Designing a minibinder against Francisellaceae glutaredoxin 1

The target is glutaredoxin 1 from Francisellaceae.

Target sequence: MKVKIYTRNGCPYCVWAKQWFEENNIAFDETIIDDYAQRSKFYDEMNQSGKVIFPISTVPQIFIDDEHIGGFTELKANADKILNKK

Starting binder sequence: GSPSRAEVEEAGRMHVAAFRQWARENRDAPSEELRAEREESFADFRDGARDHFTPEEARRLFDRMLAQ

Structure prediction before any mutation:
């Protein structure tokens, strides 16, 4: 299972998402985008890329096996499916 | 499942606290940057809160917590 999460500092849902992966012994790769201009560019690029299943404008954003899951709400809604993949 | 209403309310308090900490660390930031950081913190909170709060309800809750 390949997990990628995009975050920023000062993001409680980012902390909770990482905690969820850690508690379930799932390794993840994190990219922290603290610079506002870089983060805005990231959203614009992803929204034009065809890689996201809905437009994004917030963090966290989570990809599992290169498939876009979404943010913390989507992680929790899909938790059972993700755990069944381990 | 989705986060509970209580968890979302705690997330709101944590977003406000994170913004306040950012503001303490960035006392010399221009007003425009302070406003942008506040609004991005709100947007992040609102997105995670959407199963429990309308955007308007999320705004009122966030602003109330920030005023405290």
């Amino acid at each position: 299972m390949k997990v990628k999460i995009y975050t920023r500092n000062g993001c409680p849902y980012c902390v909770w998402a990482k905690q969820w992966f850690e508690e379930n012994n799932i390794a993840f790769d994190e990219t922290i985008i603290d610079d506002y201009a870089q983060r805005s560019k990231f959203y614009d690029e992803m929204n034009q890329s065809g890689k996201v299943i809905f437009p994004i404008s917030t963090v966290p954003q989570i990809f599992i096996d290169d498939e876009h899951i979404g943010g913390f709400t989507e992680l929790k809604a899909n938790a059972d499916k993700i755990l069944n993949k381990k | 499942g989705s986060p509970s209403r209580a968890e979302v309310e705690e997330a709101g308090r944590m977003h406000v606290a994170a913004f306040r900490q950012w503001a303490r660390e960035n006392r010399d930031a221009p007003s425009e940057e302070l406003r942008a950081e506040r609004e991005e913190s709100f947007a992040d909170f609102r997105d995670g809160a959407r199963d429990h709060f309308t955007p308007e309800e999320a705004r009122r809750l966030f602003d109330r917590m920030l005023a405290q």

All structures and effects on binding here are a prediction model's estimates, presumably reasonable but not measured.

Variant 1. In the starting design, our first reference, binder Glu40 forms salt bridges with target Arg8 and Arg39 and rests against target Tyr36. What does Glu40Leu do?

Result: Predicted affinity decreases. Leucine keeps the tyrosine contact but cannot pair with the arginines, which probably explains the loss.

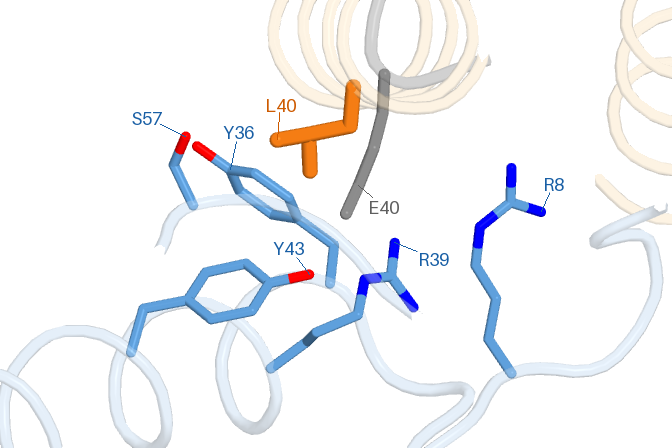
Glu40Leu near target Arg8, Tyr36 and Arg39, with the old side chain gray, the new one orange and target residues blue. Throughout, dashed lines are the polar contacts of just the one model drawn; the discussion ignores those that don't recur across predictions.

Variant 2. Binder Glu10, in the first helix, grazes target Trp16, while Asp44, in the second, hydrogen-bonds to the backbone of target Val59. How does Glu10Ile/Asp44Gln fare?

Result: The pair is expected to hurt binding. Ile10 makes no stable target contact, and Gln44 lies against target Thr58 without the backbone bond. That lost bond is a plausible cause, though the two replacements are not separated.

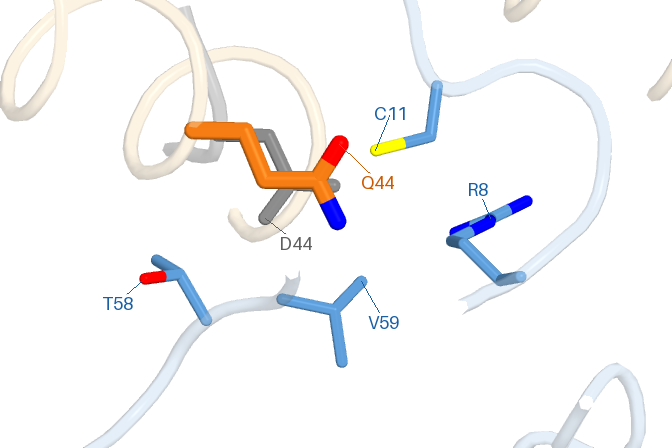
Asp44Gln with target Arg8, Cys11, Thr58 and Val59.

Variant 3. Glu37, in the binder's second helix, forms a salt bridge with target Arg8. What follows from Glu37Asn?

Result: This is predicted to diminish binding. The shorter, neutral asparagine makes no lasting contact, and binder Glu40 also loses its bridge to target Arg8. This basic patch seems to favor acidic partners.

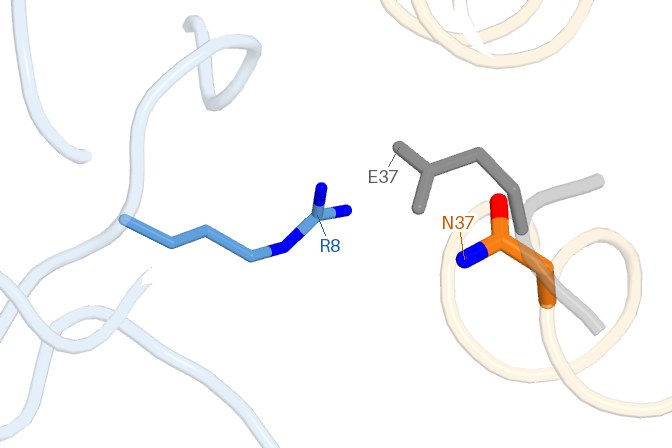
Glu37Asn beside target Arg8.

Variant 4. Further along that helix, binder Asp47 touches target Thr58 and hydrogen-bonds to it. What is the effect of Asp47Gln?

Result: Predicted affinity is about the same, and the reference stays. Gln47 still touches the threonine but drops the hydrogen bond, and binder Glu40 loses its bridge to target Arg8. Neither interaction appears essential.

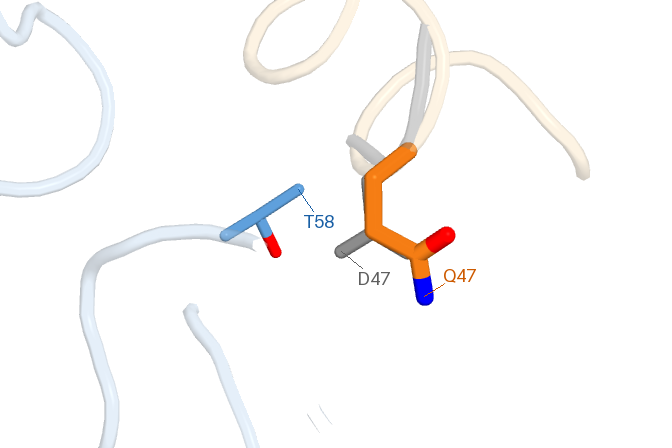
Asp47Gln beside target Thr58.

Variant 5. How does Asp44Thr, alone, affect a binder whose Asp44 bonds to the backbone of target Val59?

Result: Predicted affinity falls. Thr44 contacts target Tyr13 and Thr58, but the backbone bond disappears and several other contacts shift. Since glutamine also misses this bond, aspartate's reach and carboxylate probably suit the site.

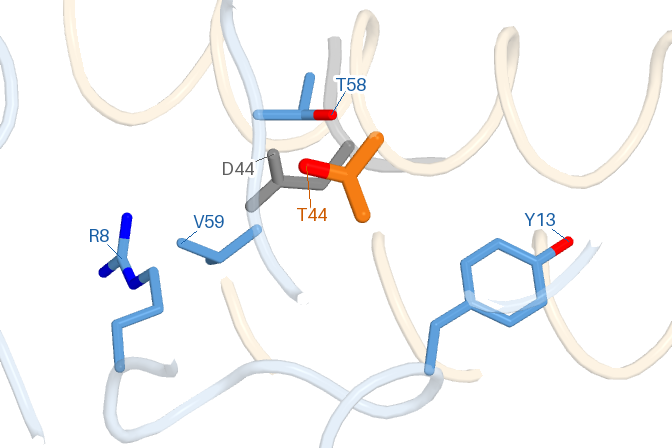
Asp44Thr among target Arg8, Tyr13, Thr58 and Val59.

Variant 6. Ala11, in the binder's first helix, nestles against target Tyr13 and Trp16, and binder loop residue Asp51 brushes target Thr73. What happens with Ala11Leu/Asp51Lys?

Result: Predicted affinity decreases sharply, and the binder cannot be placed reliably. Leucine may be too large for the space by the two aromatic rings, although the charge reversal at position 51 could also contribute.

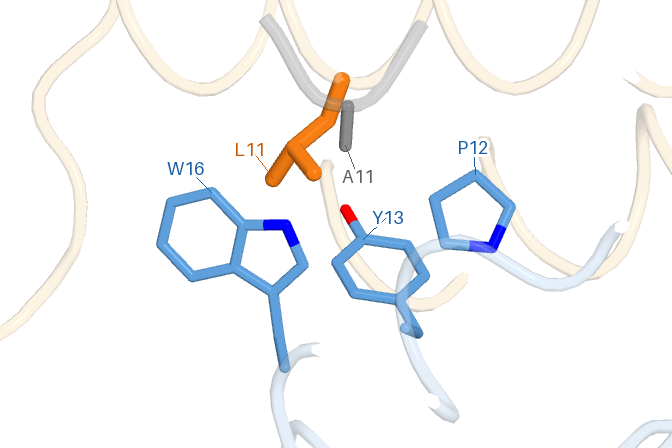
Ala11Leu with target Pro12, Tyr13 and Trp16.

Variant 7. Trp22, in the binder's first helix, has no stable target contact, whereas binder Asp44 bonds to the backbone of target Val59. What does Trp22Leu/Asp44Gln do?

Result: Binding is expected to weaken. Leu22 likewise makes no stable contact, and Gln44 again meets target Thr58 without the backbone bond. All three variants at position 44 share that loss, making it the likely cause, though Leu22 may play a part.

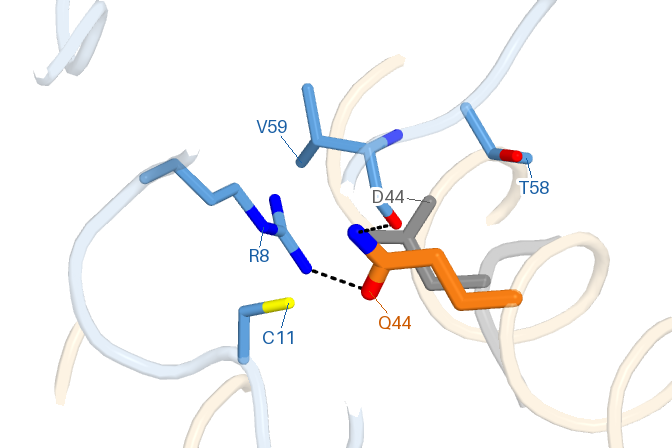
Asp44Gln near target Arg8, Cys11, Thr58 and Val59.

Variant 8. Glu7, in the binder's first helix, leans on target Trp16, while binder Ala29 sits in a loop with no regular target contact. How does Glu7Asp/Ala29Arg compare with the reference?

Result: The pair is predicted to diminish binding. Asp7 still meets the tryptophan, and Arg29 finds no steady partner. Binder Glu40 loses contact with target Arg8 and Tyr36, but other contacts form, so the cause is unclear.

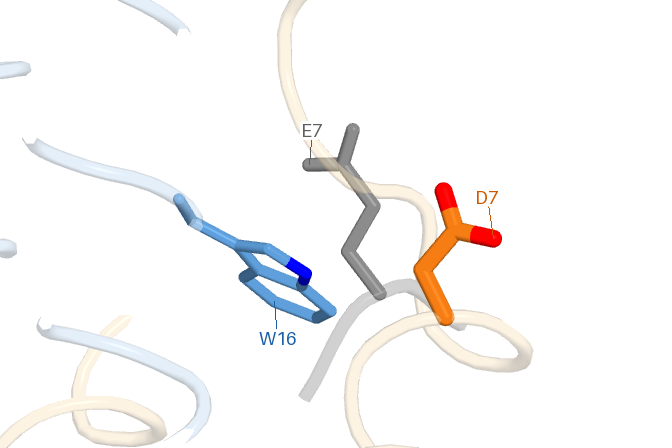
Glu7Asp beside target Trp16.

Variant 9. Binder Ala18, in the first helix, touches target Gly10, and the backbone of Gly48, in the second, hydrogen-bonds to target Tyr13. What comes of Ala18Glu/Gly48Phe?

Result: This is expected to hurt binding badly, and no dependable complex emerges. Both replacements put larger side chains where the proteins come close, so either could cause crowding.

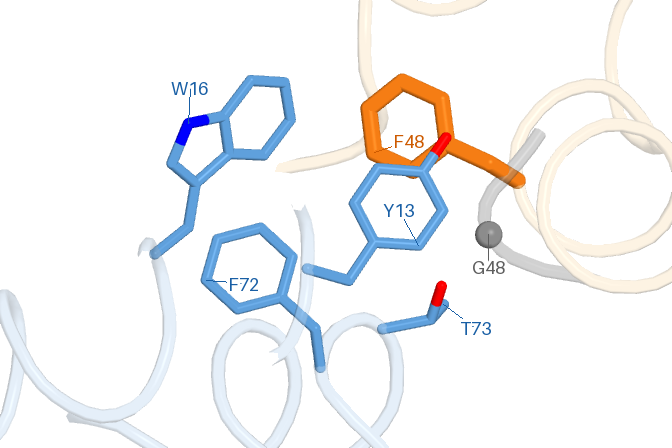
Gly48Phe with target Tyr13, Trp16, Phe72 and Thr73.

Variant 10. Met14, in the binder's first helix, lies against target Pro12 and Trp16. What about Met14Tyr?

Result: Predicted affinity decreases. Tyr14 keeps the proline contact but loses the tryptophan, while binder backbone bonds to target Thr73 and Lys76 appear elsewhere. The rigid aromatic ring may fit here less well than an aliphatic side chain.

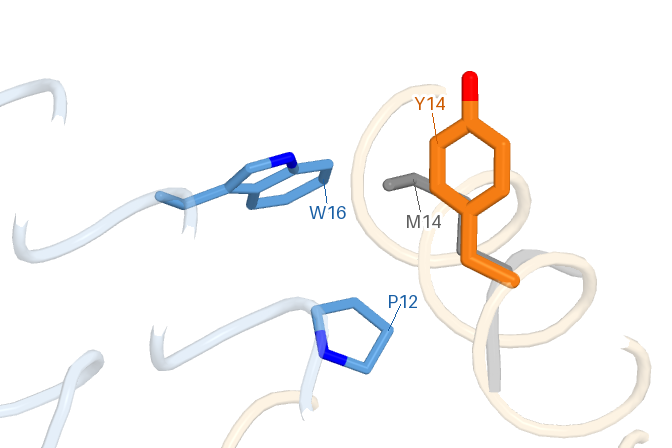
Met14Tyr with target Pro12 and Trp16.

Variant 11. Arg50, at the end of the binder's second helix, rests on target Thr73 and forms a salt bridge with target Glu74. What does Arg50Pro do?

Result: Predicted affinity drops steeply, leaving the binder's position uncertain. Proline lacks the backbone amide hydrogen used in helical bonding, so it may distort this part of the binding surface.

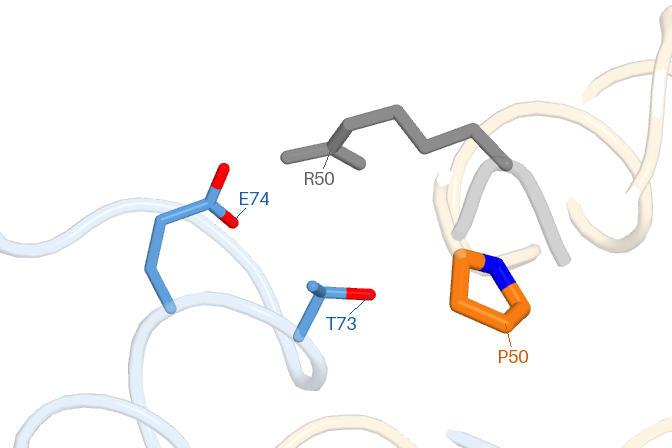
Arg50Pro laid onto the earlier design's pose, near target Thr73 and Glu74.

Variant 12. Binder Gly48 bonds through its backbone to target Tyr13, which binder Ala49 only skims. How does Gly48Met/Ala49Leu fare?

Result: The pair is predicted to diminish binding greatly, with no trustworthy bound arrangement. Added bulk at either position may keep the helix from approaching the tyrosine.

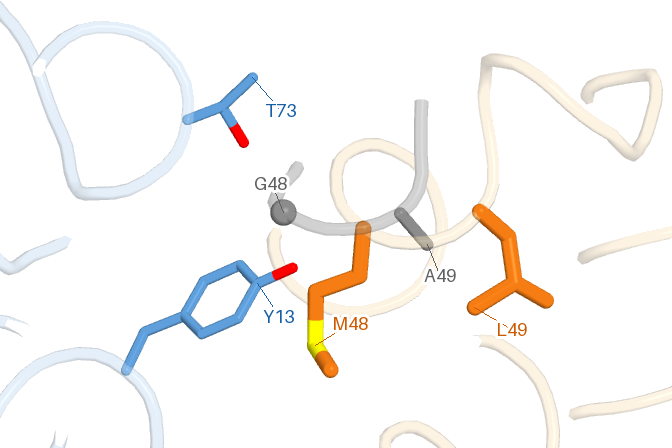
Gly48Met/Ala49Leu with target Tyr13 and Thr73.

Variant 13. Binder Glu7 leans on target Trp16, and binder Asp51 lightly touches target Thr73. What happens with Glu7Asp/Asp51Glu?

Result: Predicted affinity increases, and this variant becomes the reference. Asp7 and Glu51 only graze those same partners, but the backbones of binder Gly1 and Asp47 gain hydrogen bonds to target Lys76 and Thr73, respectively. Keeping both charges while altering reach may let the binder settle differently. Asp7 also appears in unfavorable variant 8, so Glu51 is a tempting explanation, but neither is tested alone.

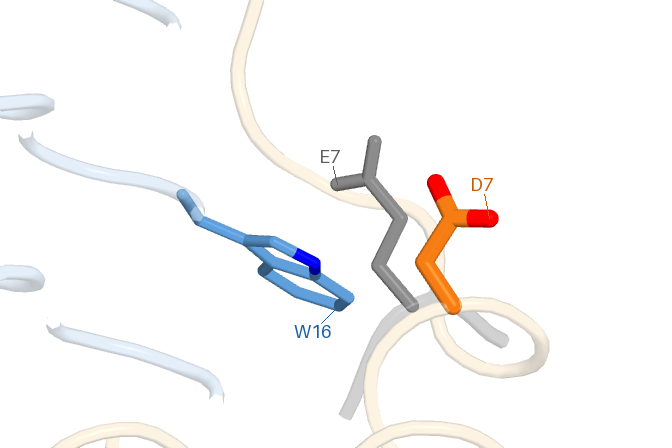
Glu7Asp next to target Trp16.

Variant 14. In this reference, binder Met14 contacts target Pro12, and neighboring His15 contacts target Pro12 and Tyr13. What is the effect of Met14Val/His15Tyr?

Result: The pair is predicted to boost binding and is carried into the reference. Val14 keeps the proline contact, while Tyr15 spans target Cys11, Pro12 and Tyr13. Binder Ala11 also reaches target Pro12, although binder Asp47 lets go of target Thr58. A compact side chain beside a larger ring may fit this patch more closely, but their separate contributions are unknown.

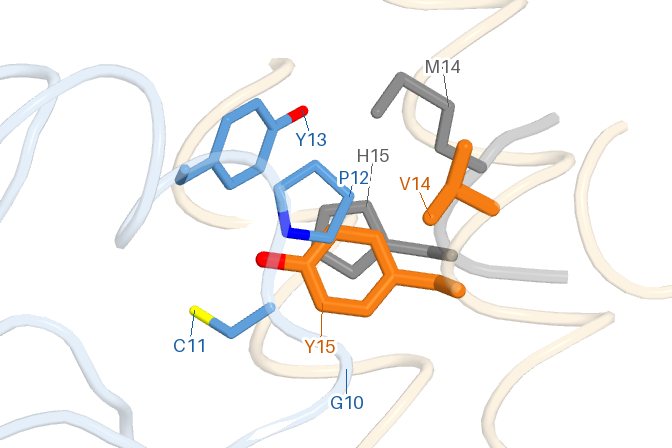
Met14Val/His15Tyr with target Gly10, Cys11, Pro12 and Tyr13.

Variant 15. The backbone of binder Phe45 now hydrogen-bonds to target Tyr13, and binder Gly48 brushes target Tyr13 and Thr73. What follows from Phe45Val/Gly48Thr?

Result: A large decrease in affinity is predicted, with no reliable placement of the binder. Even threonine may be too big at position 48. Losing phenylalanine's bulk or adding two beta-branched residues could also unsettle the helix.

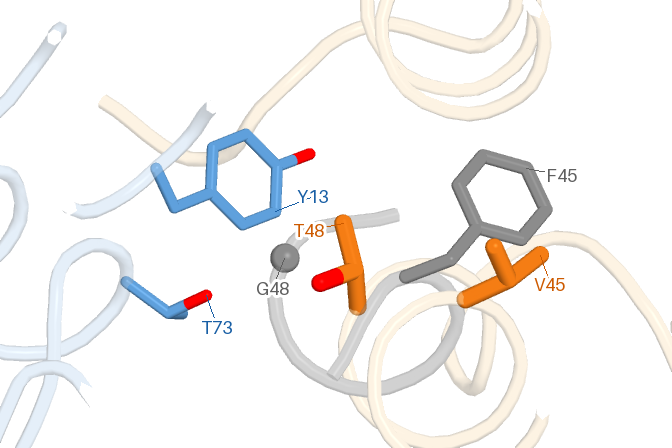
Phe45Val/Gly48Thr with target Tyr13 and Thr73.

Variant 16. Binder Tyr15 covers target Cys11, Pro12 and Tyr13, while binder Arg50 touches target Thr73 and pairs with target Glu74. What does Tyr15Met/Arg50His do?

Result: It is expected to hurt binding severely. Met15 loses the cysteine contact, His50 keeps the threonine contact without the salt bridge, and binder Asp44 loses its bond to target Val59. Removing the ring at position 15 may loosen the fit, though His50 could share the blame.

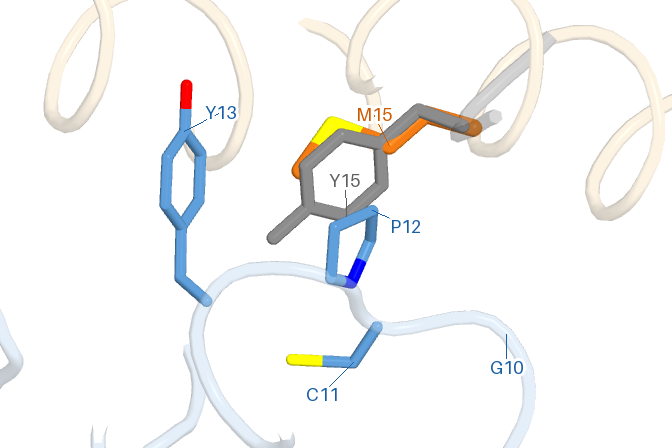
Tyr15Met with target Gly10, Cys11, Pro12 and Tyr13.

Variant 17. What happens when Arg50Glu reverses the charge of the binder residue that touches target Thr73 and bridges to target Glu74?

Result: Predicted affinity is essentially unchanged, so the reference keeps Arg50. Glu50 retains the threonine contact but loses the bridge, while binder Asp47 and Gly48 regain hydrogen bonds to target Thr58 and Tyr13, respectively. The bridge seems dispensable or readily offset, so its loss alone is unlikely to explain variants 11 and 16.

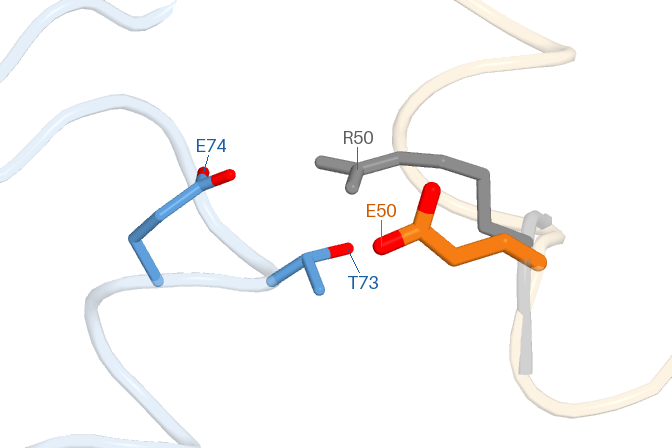
Arg50Glu with target Thr73 and Glu74.

Variant 18. Ala36, in the binder's second helix, sits against target Tyr36. How does Ala36Gly fare?

Result: This is expected to help binding, and it becomes the reference. Gly36 hardly touches the tyrosine, but binder Glu37 now lies against it. Binder Glu40 gains contact with target Tyr43, and binder Asp44 adds a salt bridge to target Arg8. Removing the methyl group may let the helix sit closer, outweighing glycine's usual cost to helix stability.

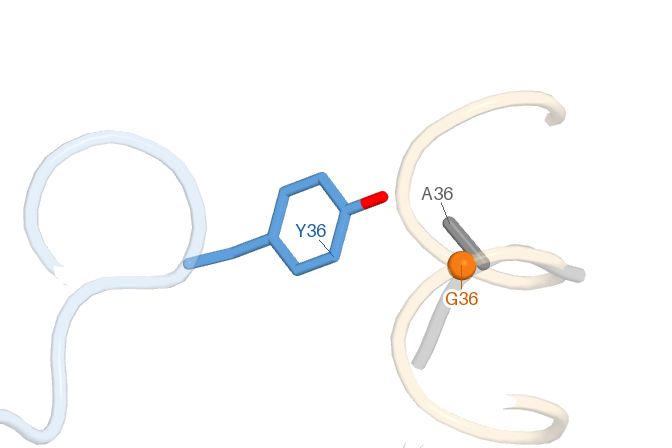
Binder Ala36Gly beside target Tyr36.

Variant 19. Pro3, in the binder's opening loop, rests on target Trp16 and Phe72, and binder Gly48 skims target Tyr13 and Thr73. What comes of Pro3Leu/Gly48Phe?

Result: Predicted affinity decreases greatly, and the modelled complex is too uncertain to interpret. Crowding at position 48 would fit every variant that replaces this glycine, although each also carries a second replacement.

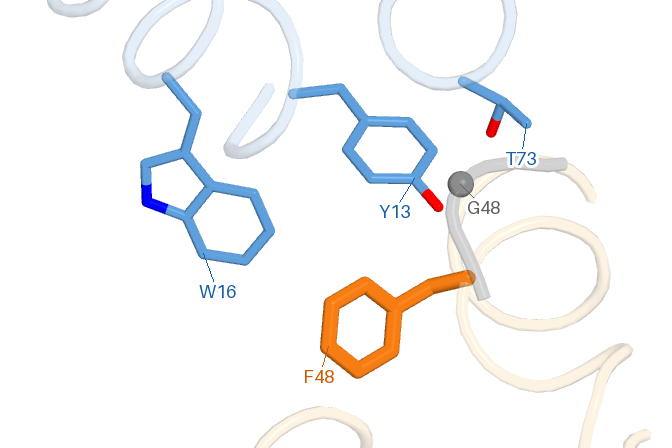
Gly48Phe with target Tyr13, Trp16 and Thr73.

The best design overall is variant 18, which carries Glu7Asp/Met14Val/His15Tyr/Ala36Gly/Asp51Glu. Its predicted affinity is far above that of the starting design, and its interface is modelled with confidence.

Final binder sequence: GSPSRADVEEAGRVYVAAFRQWARENRDAPSEELRGEREESFADFRDGAREHFTPEEARRLFDRMLAQ

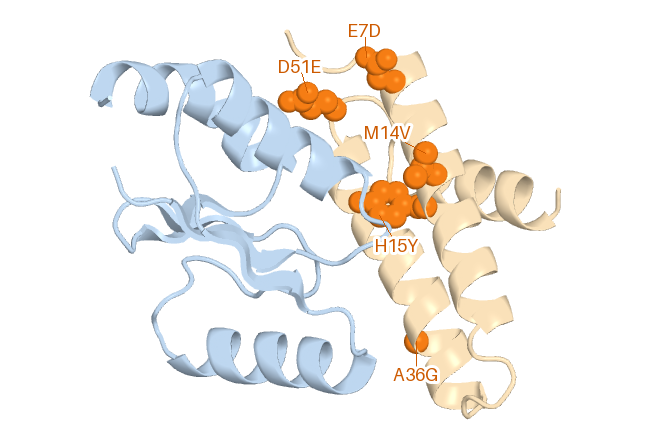
The final complex, with the target pale blue, the binder pale orange and side chains that differ from the start as orange spheres.

On the binder's first helix, the predictions favor a close fit around target Cys11, Pro12, Tyr13 and Trp16. Small Ala11, compact Val14 and aromatic Tyr15 provide it, flanked by binder Pro3 and Asp7 against target Trp16 and binder Ala18 against target Gly10. Most of this evidence comes from paired replacements.

On the second helix, they favor acidic side chains at binder positions 37, 40 and 44, facing target Arg8 and Arg39, with aspartate at 44 also bonding to the backbone of target Val59. Glycine is preferred to alanine at binder position 36, and glycine appears to suit position 48, where the helix passes close to target Tyr13. Binder position 50 accepts arginine or glutamate against target Thr73, position 47 tolerates glutamine, and the favored designs keep an acid at 51.

The predictions argue against neutral replacements at binder positions 37, 40 and 44, tyrosine at 14 and proline at 50. With less certainty about the individual causes, they also discourage losing the ring at 15 or adding bulk at 11, 18, 49 and especially 48.